The target is the SIS domain-containing protein from Lactobacillales.

Target sequence: MKDYLKEIDQEVSTTLDQIDRASLADAIAMIMNGKRVFVDGEGRSGFIGKCFAMRMMHLGFTSYVIGETNTPHFKKDDVLVSISGSGKTGSLLLHTKKAKKFGVKVIAVTTDSEAPLAKQADKIIKVHATTRGALGHRESVQLLGSLFDQSVHLLLDDICLVISHEKKISNAEATANHF

Starting minibinder sequence: GLEEFLEKLIERGEEKMDDKEYLAFFKEVVGIIMDNNEDDSLGAARDFLKFAKEFLEYVAEEAGTEEAKEAGEEMFEELAEIAEEFVAEEAANN

The predicted pose of the binder on its target:
Amino acid sequence: MKDYLKEIDQEVSTTLDQIDRASLADAIAMIMNGKRVFVDGEGRSGFIGKCFAMRMMHLGFTSYVIGETNTPHFKKDDVLVSISGSGKTGSLLLHTKKAKKFGVKVIAVTTDSEAPLAKQADKIIKVHATTRGALGHRESVQLLGSLFDQSVHLLLDDICLVISHEKKISNAEATANHF
Amino acid sequence: GLEEFLEKLIERGEEKMDDKEYLAFFKEVVGIIMDNNEDDSLGAARDFLKFAKEFLEYVAEEAGTEEAKEAGEEMFEELAEIAEEFVAEEAANN
């Protein structure tokens, strides 16, 4: 029986290698200097955002997912991490417009640094994970935006791991915050 | 089809929105939604209604009056009727 585990692993590895490290460092600094962290995304990108928000909470951050019952109004110096492969998701564009009005710093995680979401953002993490028919990027063997979501999940986990080292938070300390 | 749906949404926006900046943003996002869903009528309608509800609530909040809130709710109901008719027409034509 043919499986695709090696192909998936290689595609993700290649995608992560292409992430600009200066952009990543800038985003990490912005998150660490922010008051609170908000996360936004639709569909699977939203699920990946929730994973990130939970890990940020484990590291002692106040984190929120856009659209939850307990999501408060934006305040100056909050950080919004907005995740959209296309960078053209209407609700995310609106949420970003609102965030910018209140002095929130926006990090766009997207495949297209020229998309409307990226143009509104203060920092962009470009993920080179487009599907067939998207703006000339390589074709993935995977379904829909799976490569993007997989790569972003690992990227956001890396951000959390880097922050844990910068703040000297052990796995045991992070685990102690788990419900 | 989808072009006619776009035209109806833009026309209603032009009839109901006086603020030039808000109208321009509405038109831009509606255009993006239609481009994203060229072959998916249900996707276009779903994405539009989600955006429209949040957008009209945002506009009403910025105006800060109960009158603006009621106008936004009324406009959303009208846009929802347009989207429902579009979906029903597309289903009948398939």

Every structure and every change in binding described here is a computed prediction rather than a measurement.

## Round 1: position 61

Replacing E with A at position 61, in helix 3 of the binder, is predicted to be tolerated. E61 forms a salt bridge with target K98, whereas alanine makes no lasting contact, so this charge pair appears to contribute little. The starting design remains the reference, the best design so far, on which each replacement is made and judged.

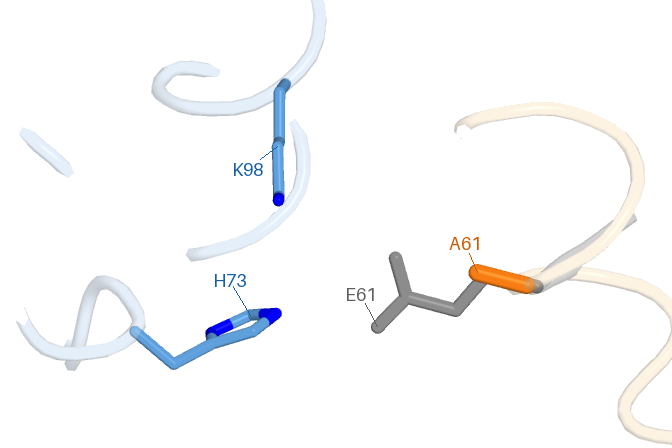
E to A at position 61, with the old side chain in gray, the new one in orange, and target H73 and K98 in blue. In every panel, a dashed line is a polar contact in that particular model; some don't hold up in repeat predictions, and the text doesn't count them.

## Round 2: position 58

Y to R at position 58, also in helix 3, is predicted to diminish binding. Y58 rests against target L94 and K98, but with arginine the binder cannot be placed reliably. The ring probably covers the leucine and the hydrocarbon part of the lysine, a job ill suited to a flexible, positively charged side chain. The reference keeps Y58.

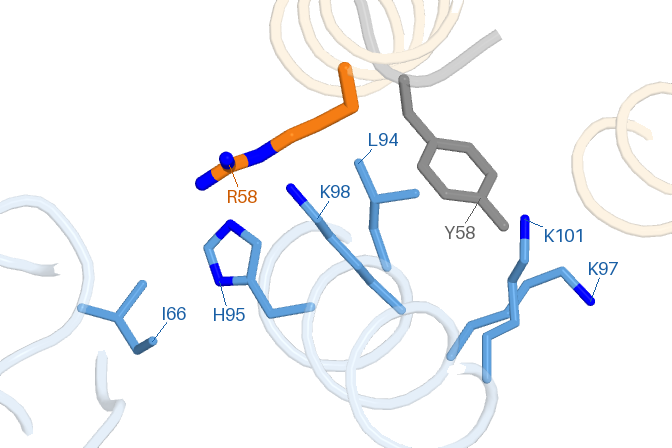
Y to R at position 58, with target residues including L94, K98 and K101.

## Round 3: position 51

F to Q at position 51 is predicted to be damaging and is set aside. From helix 3, F51 only grazes target G90, S91 and L94, yet the glutamine variant has no dependable bound arrangement. Such light contacts do not explain the loss, although the ring may help hold the binder's own helices together.

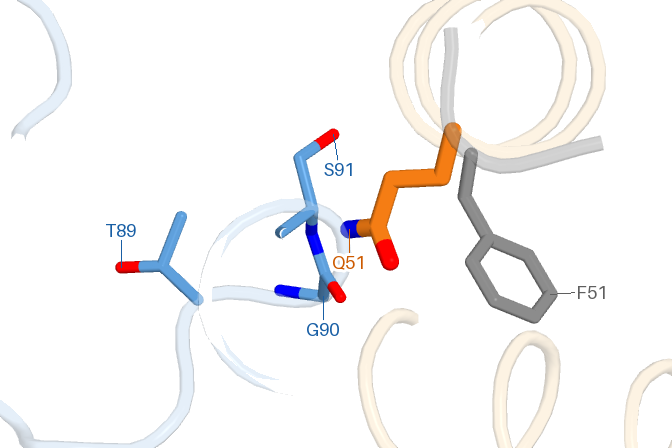
F to Q at position 51, with the variant laid onto the reference's pose beside target T89, G90 and S91.

## Round 4: position 32

In helix 2, I to E at position 32 is predicted to diminish binding. I32 lies against target K88 and P116, while glutamate leaves the binder's placement uncertain. An acid might seem a natural partner for that lysine, but this patch apparently prefers nonpolar contact. The reference is unchanged.

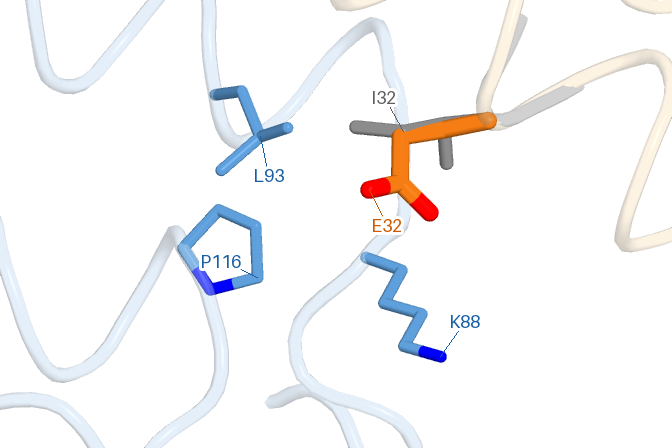
I to E at position 32, beside target K88, L93 and P116.

## Round 5: position 32

The replacement I to D at position 32 is likewise predicted to be damaging. Isoleucine's packing with target K88 and P116 again gives way to a poorly defined complex. Shortening the acid does not rescue it, which suggests that a carboxylate is costly to remove from water here at either length. I32 stays.

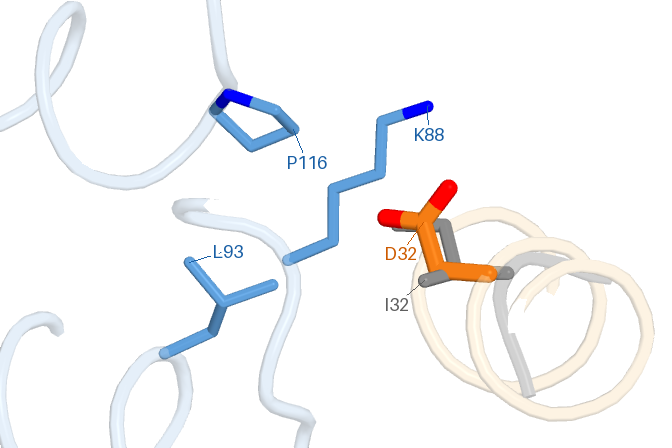
I to D at position 32, shown with target K88, L93 and P116.

## Round 6: position 50

K to Q at position 50, in helix 3, leaves predicted binding about the same. The salt bridge from K50 to target E42 becomes a hydrogen bond to the same residue. A neutral donor seems able to stand in for the positive charge, but it brings no clear gain, and the reference retains lysine.

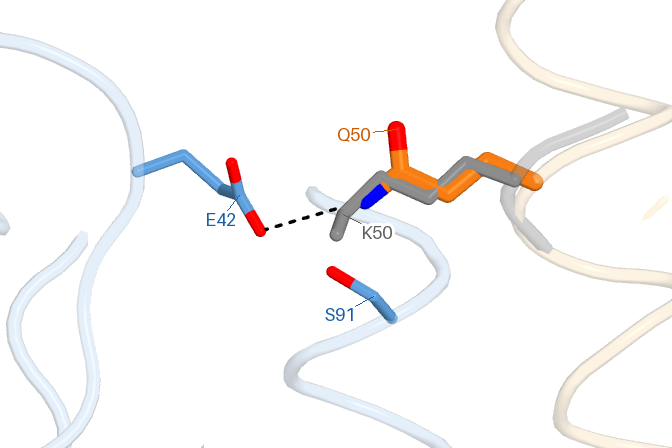
K to Q at position 50, with target E42 and S91.

## Round 7: position 25

With F to W at position 25, binding is predicted to diminish. F25, in helix 2, nestles against target L93, L94 and K97, whereas the tryptophan variant finds no convincing fit. Both residues are aromatic, so the likely difficulty is the size or shape of the double ring. Phenylalanine is kept.

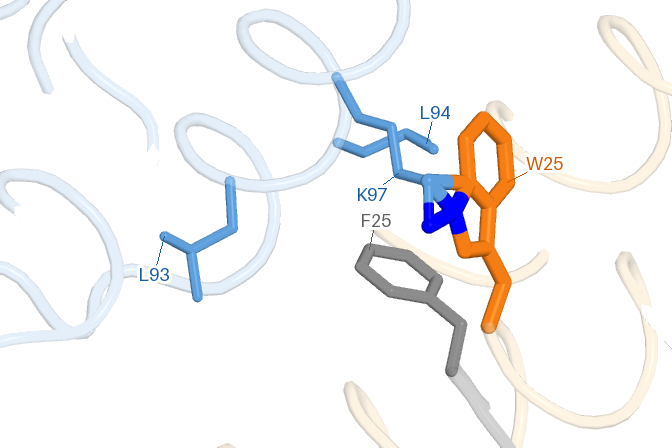
F to W at position 25, alongside target L93, L94 and K97.

## Round 8: position 36

N to D at position 36, in helix 2, is predicted to boost binding. N36 only brushes target K88, and D36 makes similarly faint contact with target S86 and K88. These contacts alone hardly account for the gain; plausibly, the new negative charge attracts the lysine while leaving the side chain's shape almost intact. This variant becomes the reference.

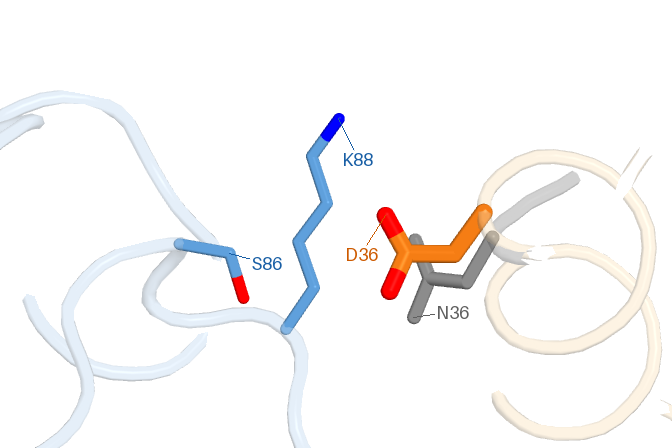
N to D at position 36, with target S86 and K88.

## Round 9: position 54

On the new reference, E to Y at position 54 is predicted to be severely damaging. E54, in helix 3, hydrogen-bonds to target H95, and with tyrosine no trustworthy complex emerges. Either the lost carboxylate or the added bulk could be responsible. The replacement is discarded.

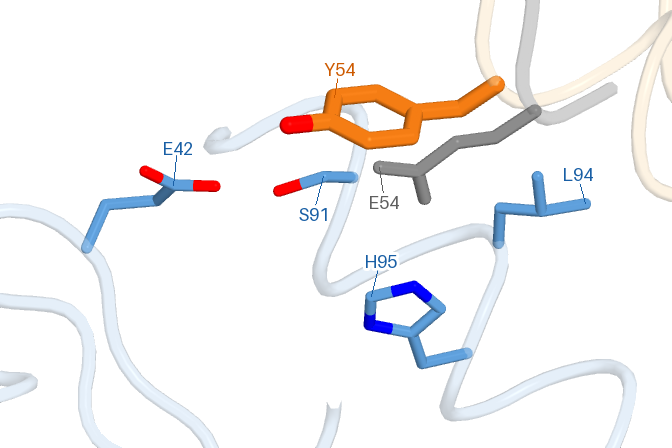
E to Y at position 54, with target E42, S91, L94 and H95.

## Round 10: position 54

E to Q at position 54 is also predicted to diminish binding greatly. Where glutamate bonds to target H95, glutamine leaves the binder without a well-defined seat. Because the two are nearly the same size, bulk cannot explain both results at this position, and the carboxylate itself probably matters. The reference keeps E54.

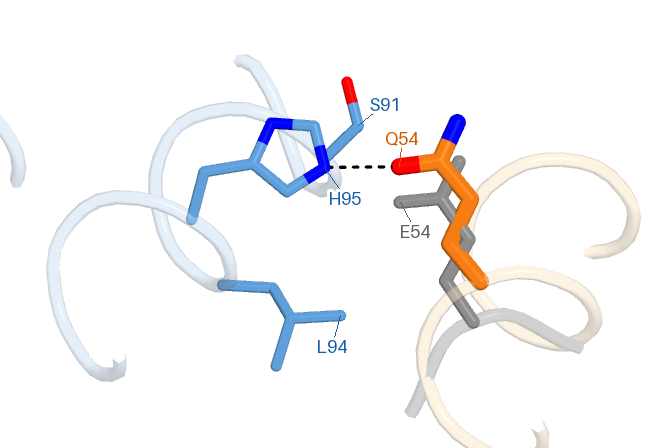
E to Q at position 54, beside target S91, L94 and H95.

## Round 11: position 29

V to T at position 29, in helix 2, is predicted to be advantageous. Both residues merely skim target G90 and L93, and the new contacts arise elsewhere. Binder I33 now packs against target G90, binder D35 forms a salt bridge with target K88, and binder D36 hydrogen-bonds to target S86. Exchanging a methyl for a hydroxyl may let the helix settle differently against the target's loop. T29 joins D36 in the reference.

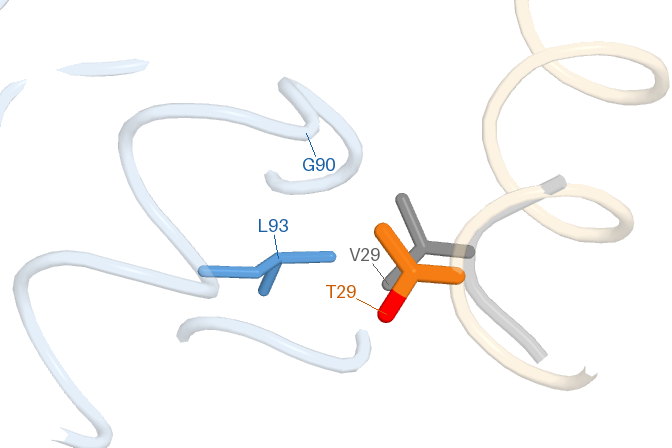
V to T at position 29, with target G90 and L93.

## Round 12: position 32

I to A at position 32 is predicted to boost binding greatly. In the reference, I32 lies against target K88, L93 and P116, and alanine retains only the K88 contact. Meanwhile, binder F25 regains its packing on target L93, and binder T29 closes onto target G90. Isoleucine may have acted as a spacer, with the smaller methyl group allowing its neighbors a closer fit. A32 is carried forward.

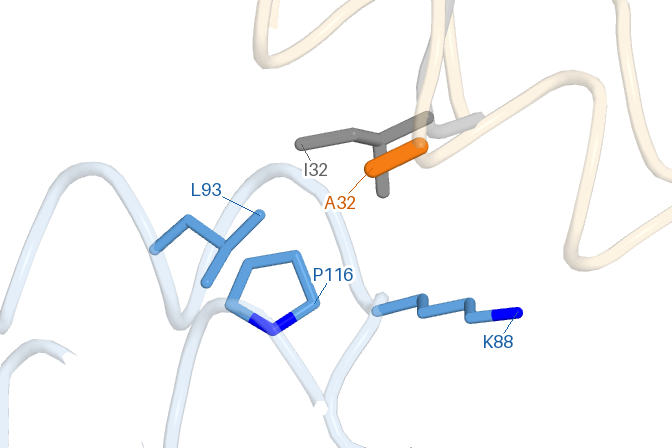
I to A at position 32, alongside target K88, L93 and P116.

## Round 13: position 32

For A to Q at position 32, the prediction is sharply diminished binding. Alanine sits against target K88, but the glutamine variant cannot be positioned with confidence. Glutamine is neutral, so charge is not the whole problem here. Together, the variants suggest a cramped site that suits a small nonpolar group. Alanine stays.

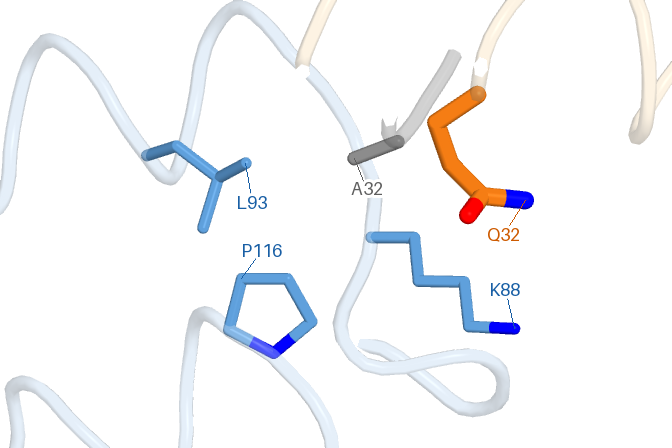
A to Q at position 32, with target K88, L93 and P116.

## Round 14: position 33

I to L at position 33, in helix 2, is predicted to be highly damaging. I33 presses on target G90, whereas leucine makes only glancing contact with target K88 and G90. The two side chains have the same volume but branch differently, so covering the backbone exposed at this glycine seems to demand a particular shape. The reference is unchanged.

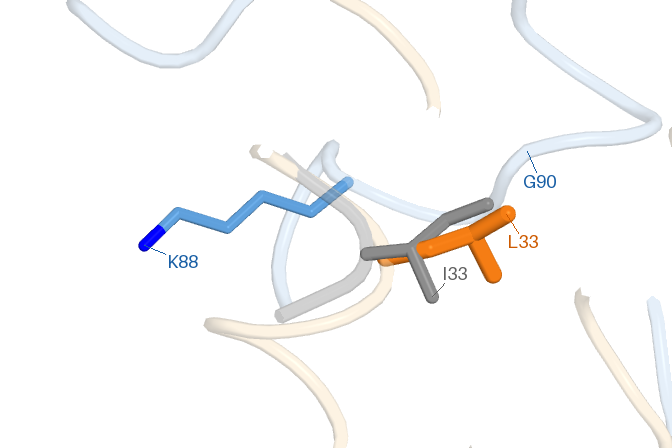
I to L at position 33, beside target K88 and G90.

## Round 15: position 33

I to S at position 33 is predicted to diminish binding by a wide margin as well. Serine scarcely reaches target K88 and G90, and isoleucine's close fit on the glycine is lost. A small polar residue and a hydrophobic isomer thus share the same defect, which points to that packing as important. I33 is retained.

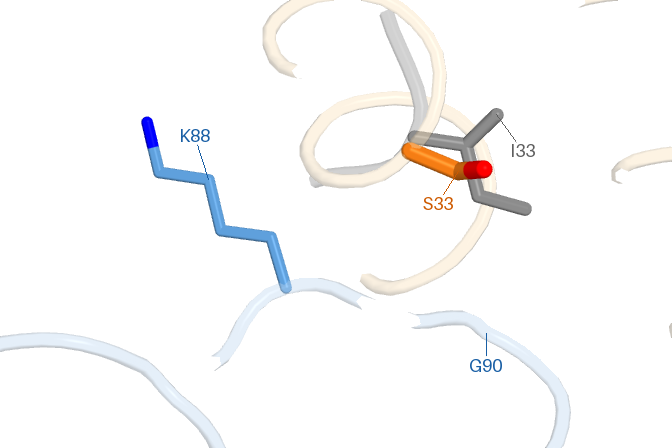
I to S at position 33, shown with target K88 and G90.

## The final design and what the target favors

The best design is the reference from round 12, which combines V to T at position 29, I to A at position 32 and N to D at position 36. It is predicted to bind far better than the starting design, and its interface is modelled with confidence.

Final sequence: GLEEFLEKLIERGEEKMDDKEYLAFFKETVGAIMDDNEDDSLGAARDFLKFAKEFLEYVAEEAGTEEAKEAGEEMFEELAEIAEEFVAEEAANN

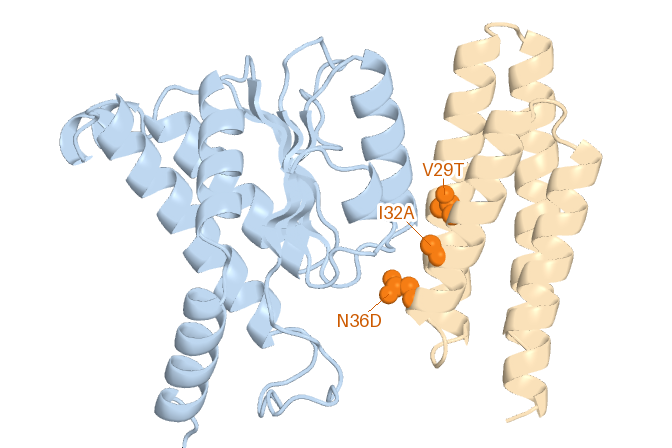
The whole final complex, with the target in pale blue, the binder in pale orange and the side chains that differ from the start as orange spheres.

Along binder helix 2, the predictions favor closely fitted side chains: F25 against target L93, L94 and K97, T29 against target G90 and L93, a small A32 against target K88, and the branched I33 over target G90. An acid at position 36 suits the target loop bearing S86 and K88.

Along helix 3, they favor keeping the aromatic F51 and Y58, which gather around target L94 with the untested F55, and keeping the carboxylate of E54 for target H95. Either lysine or glutamine at position 50 can serve target E42. The starting salt bridge from position 61 appears dispensable, while that between binder E62 and target K101 is untested.

The predictions disfavor acids or glutamine at position 32, tryptophan at 25, glutamine at 51 and arginine at 58. They also warn against leucine or serine at 33 and glutamine or tyrosine at 54, two positions where even a conservative replacement carries a large predicted cost.